Client: The target is the DUF2069 domain-containing protein from Aeromonadaceae, and the binder is a 91-residue minibinder. These are the starting sequences.
Target: MTTALARKLALTGYLGLIAWVALWHGVLSPHPELGAGFMLTMWLPWLFIPMPGMLRGNPYTHAWAVFLIMPYFLHSLTLLWVDEGERWLALVELLLATTMFIGNSYYAKLRGRELGLSIRKKKKD
Starting binder: GLLREAMREEARIQSPYLRMLRRRVEEKDPEFARFIDELLDLYERMVEIGIEAAEAEFEAERYRRRHGEPPPPPLRERKRRAMELIVEFLQ

Structure prediction before any mutation:
């Protein structure tokens, strides 16, 4: 895995997830009771928080953004199991979240090494 | 700060919805629901770590934009500690 490939995976998953969440809850399958607006408010602003650092390629941002993907893993996995008629939508979400997780994790590791970031050495001090 | 509060508010909206979905999983597959419970515990801890790391980065960047200088030692130390939490959690 090269740093460039890791970044491509990270951004593909990340930007794909933003687009998919917007498309899913805004157009393809708006929630019948809670409404499209509420679902988008719950899922979409969260994804924009790491955007500036992700676009700049900051390995620090890629590292902590991994921690913000967890709600999408939970959402997609639970929906795949309960079979609410949104199974295919949830599968795409899971794949995009997984792509972002892999890309971000490798990019943070590889790019951090390239820049000489030593913060991951826990034995200091 | 404002970013921390905004992120916590989003998590406050997300958590009840995810727990409702977890209850539906339990009705169909109680064993898988136990796995989801483990993921929910991880979610709560991971979100707090992510919020701290994001806020530390935001403060360092705000300082840099406002002063045109690298962030001072307290802000750099905050970022370092947040990254240590991330690394420690992933082990």
């Amino acid at each position: 895995m090269t740093t460039a490939l890791a970044r491509k995976l990270a951004l593909t998953g990340y930007l794909g997830l933003i687009a998919w969440v917007a498309l899913w809850h805004g157009v393809l399958s708006p929630h019948p009771e809670l409404g499209a607006g509420f679902m988008l408010t719950m899922w979409l602003p969260w994804l924009f928080i790491p955007m500036p650092g992700m676009l700049r390629g900051n390995p620090y941002t890629h590292a902590w953004a991994v921690f913000l993907i967890m709600p999408y893993f939970l959402h997609s996995l639970t929906l795949l199991w309960v079979d609410e008629g949104e199974r295919w939508l949830a599968l795409v979400e899971l794949l995009l979240a997984t792509t972002m997780f892999i890309g971000n994790s490798y990019y943070a590791k590889l790019r951090g090494r390239e820049l000489g970031l030593s913060i991951r050495k826990k034995k200091k001090d | 700060g404002l970013l921390r509060e905004a992120m916590r508010e989003e998590a406050r909206i997300q958590s009840p919805y995810l727990r409702m979905l977890r209850r539906r999983v339990e009705e169909k597959d109680p064993e898988f629901a136990r796995f989801i419970d483990e993921l929910l515990d991880l979610y709560e801890r991971m979100v707090e770590i992510g919020i701290e790391a994001a806020e530390a980065e935001f403060e360092a960047e705000r300082y840099r934009r406002r002063h045109g200088e690298p962030p001072p030692p307290p802000l750099r130390e905050r970022k370092r500690r947040a990254m240590e939490l991330i690394v420690e959690f992933l082990q």
How does the starting design sit?

Consultant: Its three helices cover a largely greasy, aromatic-rich face of the target. Binder helix 1 runs past target residues Phe38, Met42, Trp43, Trp46, His75 and Val82. Helix 2 covers Trp46, Phe67, Met70, Leu74 and Trp81, and helix 3 reaches Tyr60, Trp64 and Phe67. Polar contacts sit among them: Gln14 and Lys28 bond to the target backbone at Met42 and Val82, and Asp29 bonds to Trp81. The structures, like every effect on binding discussed here, are computed by a structure prediction model that scores the interface; none is measured.

Client: The first mutant is L18F + L21I + F32L + F89M. Leu18 and Leu21 are in helix 1, Phe32 in helix 2, Phe89 in helix 3. What is it likely to do to binding?

Consultant: Likely diminish it, and by a large margin in the predictions. Phe18 keeps Leu18's contacts with target Trp43, Pro71, Leu74 and His75, but Ile21 loses His75. Leu32 still touches Trp81, and Met89 still touches Phe67. Nearby, Gln14 loses its bond to the Met42 backbone and Asp29 its bond to Trp81. The bulkier Phe18 may disturb its neighbours, but four changes came together and none can be singled out.

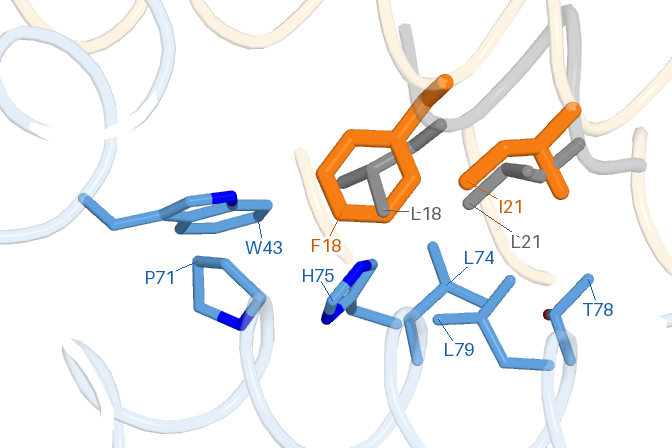
L18F and L21I near target Trp43, Pro71, Leu74, His75, Thr78 and Leu79, with the old side chains gray, the new ones orange and the target blue. Throughout, dashed lines are the polar contacts of just the one model drawn; the discussion ignores those that don't recur across predictions.

Client: Next, A56E alone, in helix 2. Stronger binder, weaker binder, or no change?

Consultant: Weaker binder, by a plain margin in the predictions. Ala56 only grazes target Tyr60, and Glu56 does the same, so the contacts don't explain the drop. One possibility is that a charged side chain gains nothing here to repay burying it near an aromatic ring.

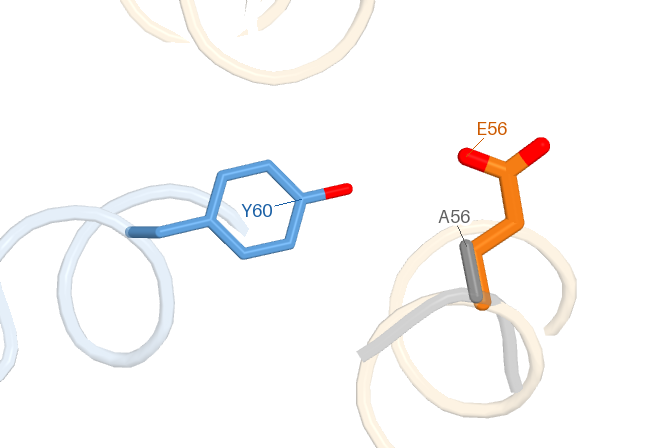
A56E beside target Tyr60.

Client: Take I13V + Y43A + R80E + L90D. Ile13 is in helix 1, Tyr43 in helix 2, Arg80 and Leu90 in helix 3. Does this mutant hold the target any differently?

Consultant: Yes, it is predicted to lose hold badly. Tyr43 packs on target Met70, Pro71 and Leu74; Ala43 is left with a faint touch on Met70 and Leu74. Leu90 packs on Phe67, and Asp90 gives that up. Val13 keeps Phe38 and Met42, while position 80 has no steady contact either way. Losing a large aromatic side chain and putting a charge at a greasy spot both look costly, though their shares can't be separated.

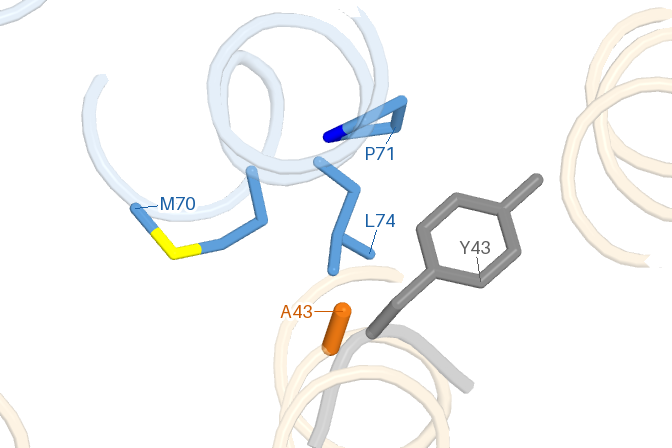
Y43A near target Met70, Pro71 and Leu74.

Client: Y17R, a single change in helix 1. True or false: it alters binding very little compared with the baseline?

Consultant: False; binding is predicted to deteriorate sharply. Tyr17 packs on target Leu34, Met39, Met42 and Trp43, and Arg17 keeps only Met42. With no other change present, the loss belongs to this swap. The likely reason is that a charged side chain is a poor substitute for an aromatic ring among greasy residues.

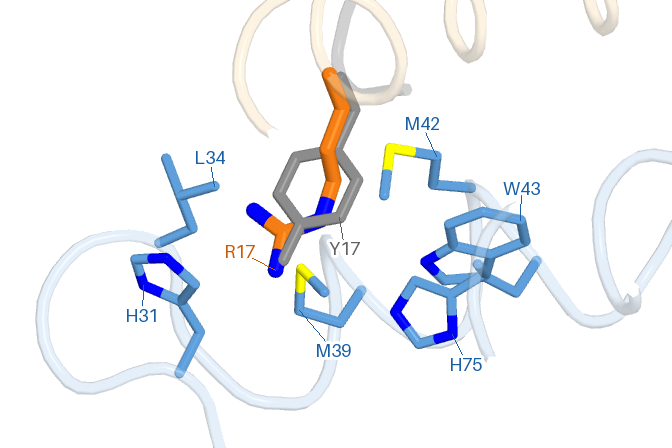
Y17R near target His31, Leu34, Met39, Met42, Trp43 and His75.

Client: E10Q, also alone and in helix 1. How should it rank against the baseline?

Consultant: Above it, by a plain predicted margin, so Gln10 joins the baseline. Glu10 packs on target Pro45 and Trp46. Gln10 keeps both and adds side-chain hydrogen bonds to the backbone of Thr41 and Met42. A neutral amide probably suits this spot better than a negative charge, which has no positive partner among its contacts.

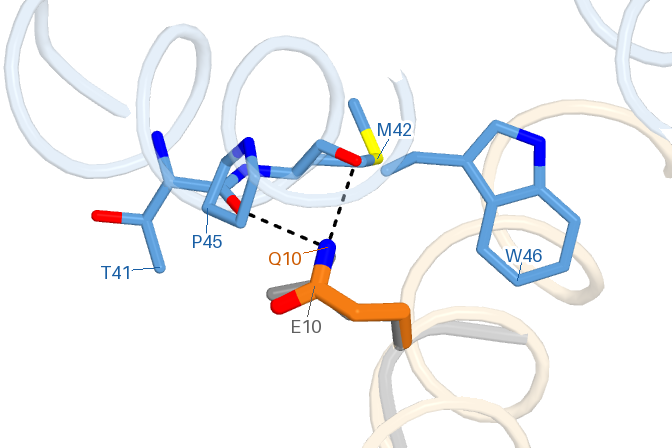
E10Q near target Thr41, Met42, Pro45 and Trp46.

Client: On that new baseline, L3F + K28G + F32V + M46L. Leu3 and Lys28 are in helix 1, Phe32 and Met46 in helix 2. Is it one to prioritize?

Consultant: No, deprioritize it; predicted binding falls a long way. Lys28 bonds to the Val82 backbone of the target and packs on Val82, and Gly28, with no side chain, does neither. Phe3 loses Leu3's faint touch on Ile49. Val32 still reaches Trp81, and Leu46 keeps Phe67 and Met70. The missing lysine is the clearest loss, but the mutant doesn't isolate it.

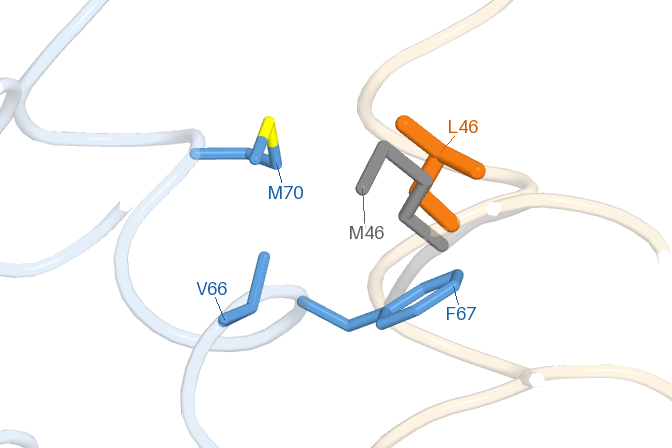
M46L near target Val66, Phe67 and Met70.

Client: L21F + L39I + L42M + L90M: one change in helix 1, two in helix 2, one in helix 3. What is this likely to do?

Consultant: Likely diminish binding, again by a large predicted margin. Phe21 actually touches more of the target, adding His75 and Leu79 to Thr78, and Met90 adds Phe101 to Phe67. Against that, Ile39 drops Met70 and keeps Leu74, while Met42 still only grazes Met70. The contacts don't account for so large a fall; extra contact on paper is no guarantee of a better fit.

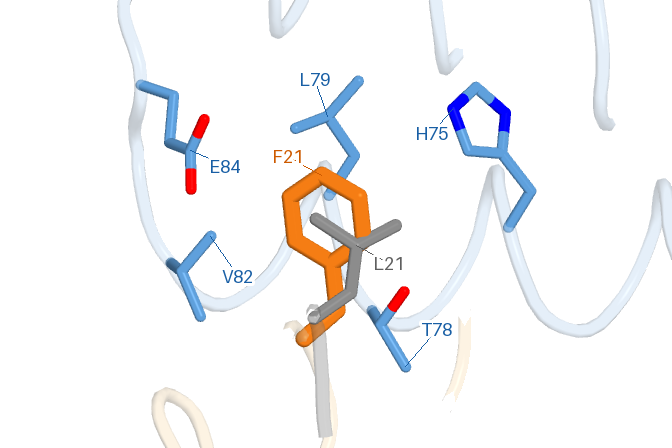
L21F near target His75, Thr78, Leu79, Val82 and Glu84.

Client: V47T, alone, in the middle of helix 2. Which bin: stronger, weaker, or no change?

Consultant: Weaker binder, and far weaker in the predictions. Val47 packs on target Trp46, and Thr47 has no steady contact. Gln10 also gives up its bonds to the backbone of Thr41 and Met42 and takes one at Leu68 instead. The two side chains are similar in size, so the likely culprit is polarity: a hydroxyl is less at home against Trp46 than a methyl.

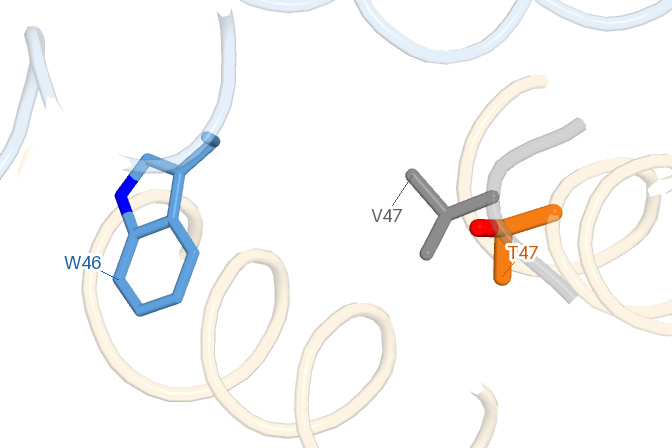
V47T near target Trp46.

Client: I49F, alone, one turn or so further along helix 2. Does the binder hold on any differently?

Consultant: Yes, it is predicted to lose hold by a large margin. Both Ile49 and Phe49 pack on target Phe67, so the direct contact survives. Elsewhere, Met7 loses Leu68 and Lys28 loses its bond to the Val82 backbone. Phenylalanine is bigger, and it may push the binder slightly out of place.

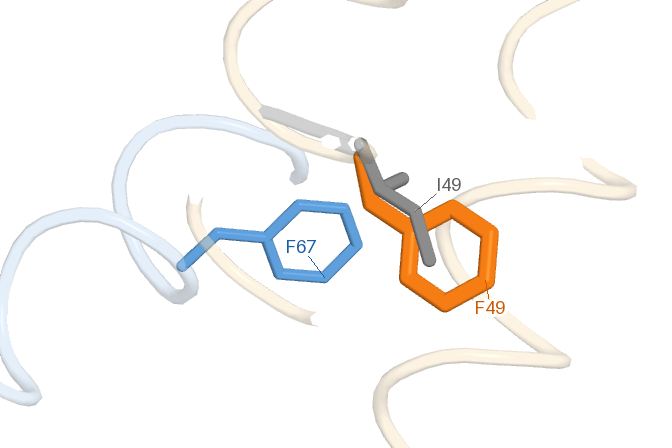
I49F near target Phe67.

Client: L18F + R24M + I36M + F89S, with Leu18 and Arg24 in helix 1, Ile36 in helix 2 and Phe89 in helix 3. True or false: binding changes very little?

Consultant: False; it is predicted to deteriorate severely. Arg24 forms a salt bridge with target Glu84, and uncharged Met24 has no steady contact. Phe18 keeps all of Leu18's partners, but Gln14 again loses its bond to the Met42 backbone, as in the earlier mutant carrying L18F. Met36 gains Leu74, and Ser89 still touches Phe67. The lost charge pair is a plausible part of the cost, not a proven one.

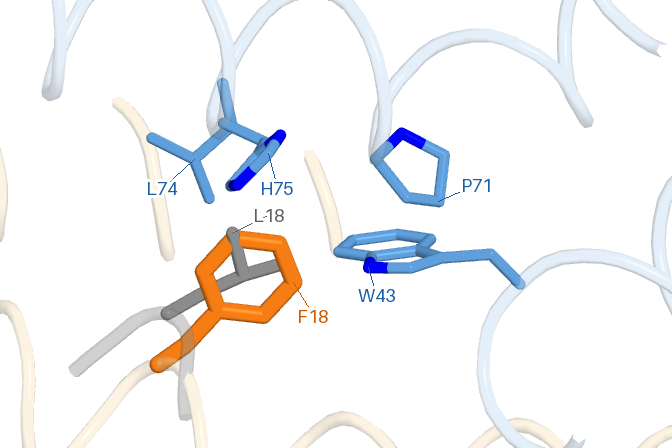
L18F near target Trp43, Pro71, Leu74 and His75.

Client: L21I + F32M + M46I + I86V, spread over all three helices. Where does it rank?

Consultant: Well below the baseline in the predictions. Ile46 keeps target Phe67 but loses Met70, and Arg24, itself unchanged, loses its salt bridge with Glu84. Ile21 gains Leu79, Val86 gains Ala63, and Met32 stays on Trp81. The shorter reach of Ile46 may contribute, but the gains and losses are mixed and the blame can't be assigned.

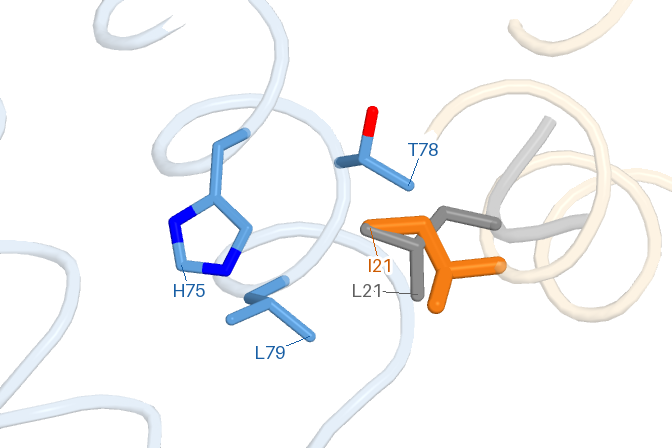
L21I near target His75, Thr78 and Leu79.

Client: F58Y + E59A + K79V + I86M. Phe58 and Glu59 are near the end of helix 2, Lys79 and Ile86 in helix 3. Should I prioritize it?

Consultant: Yes, prioritize it; predicted binding rises by a plain margin, and all four changes enter the baseline. Phe58 has no steady contact, whereas Tyr58 bonds to the Ile49 backbone of the target and packs on Trp64. Met86 keeps Trp64 and Phe67 and adds Tyr60 and Ala63. Val79 stays on Tyr60, and position 59 touches nothing steadily. The new hydroxyl and the longer Met86 are the likeliest contributors, though the credit is shared.

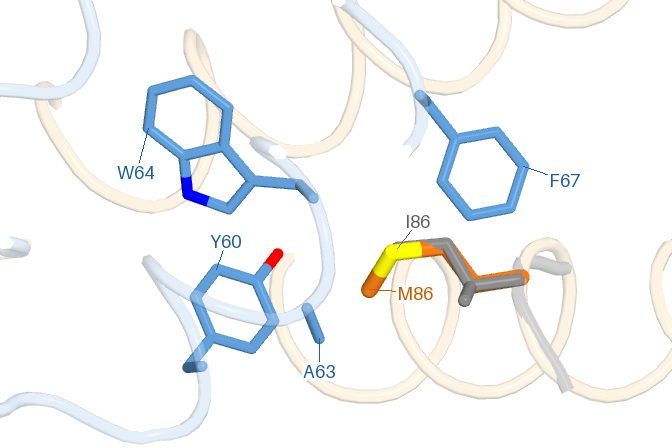
I86M near target Tyr60, Ala63, Trp64 and Phe67.

Client: With those in place, Y17V + V25I + F32Y + V79W: two changes in helix 1, one in helix 2, one in helix 3. Likely effect?

Consultant: Likely diminish binding, by a large predicted margin. Tyr17 now packs on target His31, Leu34, Met39 and Met42, and Val17 keeps only Met42. Ile25 gains Trp81, while Tyr32 and Trp79 hold their partners, Trp81 and Tyr60. Valine is greasy but too small to span what tyrosine covers, which fits the earlier Y17R result, although here three other changes ride along.

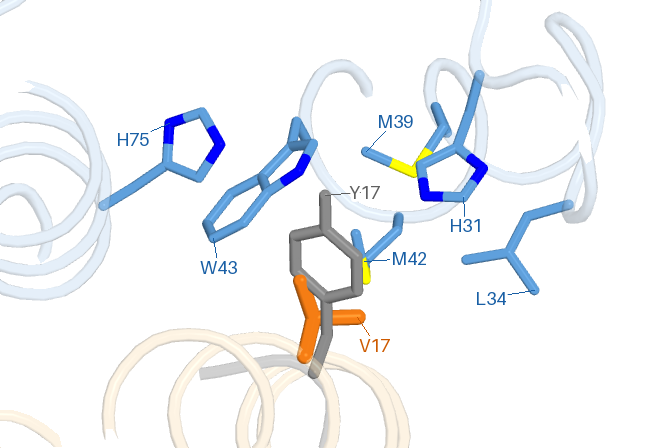
Y17V near target His31, Leu34, Met39, Met42, Trp43 and His75.

Client: L18M + R24W + A56Y + E61D, the first two in helix 1 and the others in helix 2. Which bin?

Consultant: Weaker binder, by a large predicted margin. Met18 loses target His75. Trp24 packs on Leu79, Val82 and Asp83 but gives up the salt bridge with Glu84. Tyr56 has no steady contact, and Asp61 keeps Glu61's salt bridge with Arg56. Trading a charge pair for greasy contact may not pay here, but the mutant doesn't isolate that.

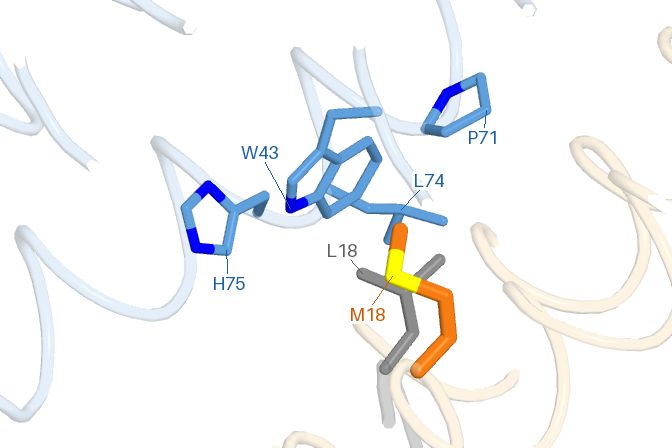
L18M near target Trp43, Pro71, Leu74 and His75.

Client: R65K, alone, toward the end of helix 2. Any difference in hold?

Consultant: Not really; it is predicted to bind about the same, and the baseline keeps Arg65. That arginine sits near target Arg56, a like charge, and Lys65 has no steady contact. Both residues are positive and neither forms a favourable contact, which probably explains why so little changes.

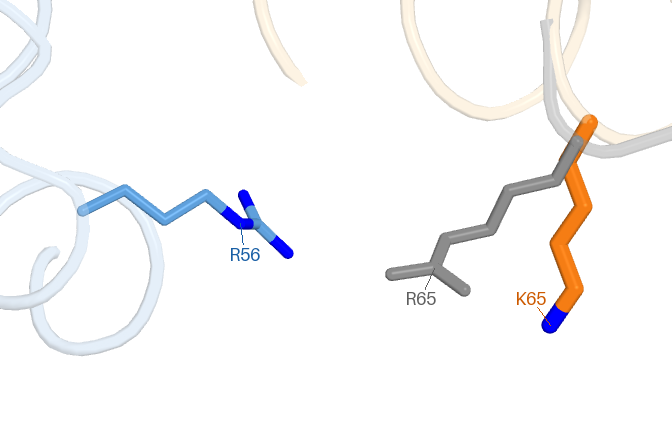
R65K near target Arg56.

Client: I13F + K28P + L39Q + Y43K, two changes in helix 1 and two in helix 2. True or false: very little change?

Consultant: False; binding is predicted to deteriorate by a plain margin. Pro28 loses Lys28's bond to the Val82 backbone and its packing there, and proline also fits poorly within a helix. Phe13 adds target Thr41 to Phe38 and Met42. Gln39 still touches Leu74, and Lys43 still touches Met70, Pro71 and Leu74, though polar groups suit that greasy patch less well. The shares remain unknown.

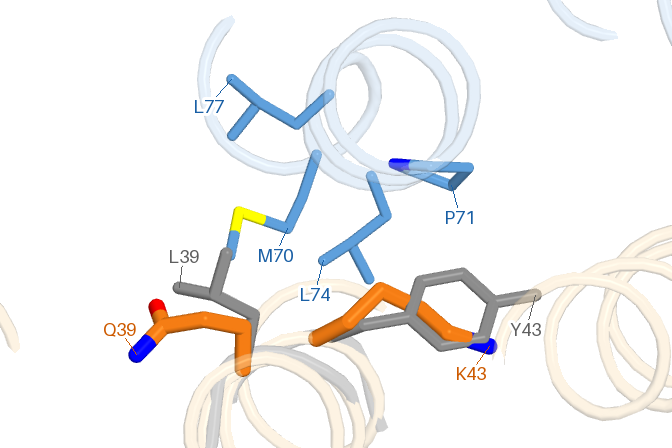
Y43K and L39Q near target Met70, Pro71, Leu74 and Leu77.

Client: Q14H, alone, in helix 1. How does it rank?

Consultant: Far below the baseline in the predictions. His14 keeps the bond to the Met42 backbone of the target and adds Trp46 and Tyr72, but loses its packing on Met42. Its neighbours suffer too: Gln10 loses its bond to the Thr41 backbone, Ile13 loses Phe38, and Tyr17 loses Leu34. The ring's different shape probably unsettles this stretch of helix 1.

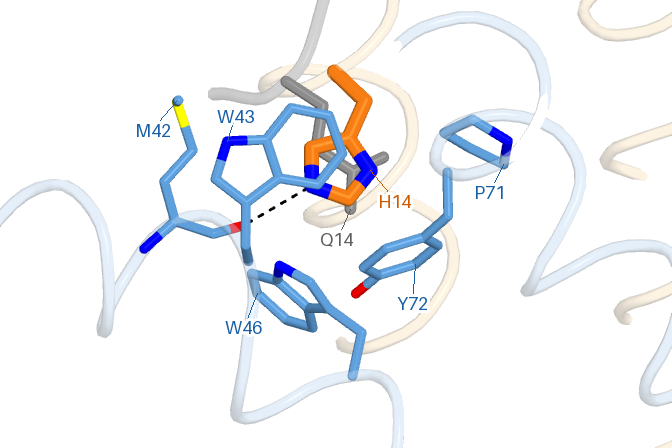
Q14H near target Met42, Trp43, Trp46, Pro71 and Tyr72.

Client: So which design stands at the end?

Consultant: The baseline carrying E10Q + F58Y + E59A + K79V + I86M, predicted to bind better than the start by a plain margin.
Final binder: GLLREAMREQARIQSPYLRMLRRRVEEKDPEFARFIDELLDLYERMVEIGIEAAEAEYAAERYRRRHGEPPPPPLRERVRRAMELMVEFLQ

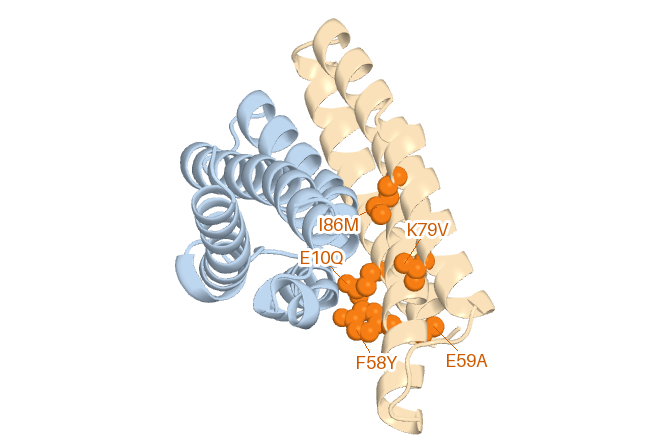
The whole final complex, with the target pale blue, the binder pale orange and the side chains that differ from the start shown as orange spheres.

Client: What does this target want from a binder?

Consultant: The predictions favor a greasy, closely fitted surface with a few well-placed polar groups. The firmest lessons come from single changes. Position 10 favors a neutral Gln that bonds to the target backbone near Thr41. Position 14 wants Gln, not His. Position 17 wants Tyr over Arg, and the mutant with Val agrees. Position 47 needs a greasy Val against Trp46, position 49 an Ile rather than a larger Phe, and position 56 is better small than charged. Position 65 accepts Arg or Lys.

Other lessons are tentative, because changes came together. Keep Leu at 18 and 21, since every mutant altering them is predicted to be much weaker. Keep Arg24 for Glu84, Lys28 for the Val82 backbone, and Tyr43 over Met70, Pro71 and Leu74. Keep Phe32 on Trp81 too, although its substitutes all retain that contact and the reason stays open. Tyr58 and Met86 look helpful around Trp64. Above all, avoid charges in the greasy patches, and don't trade a snug fit for a longer list of contacts.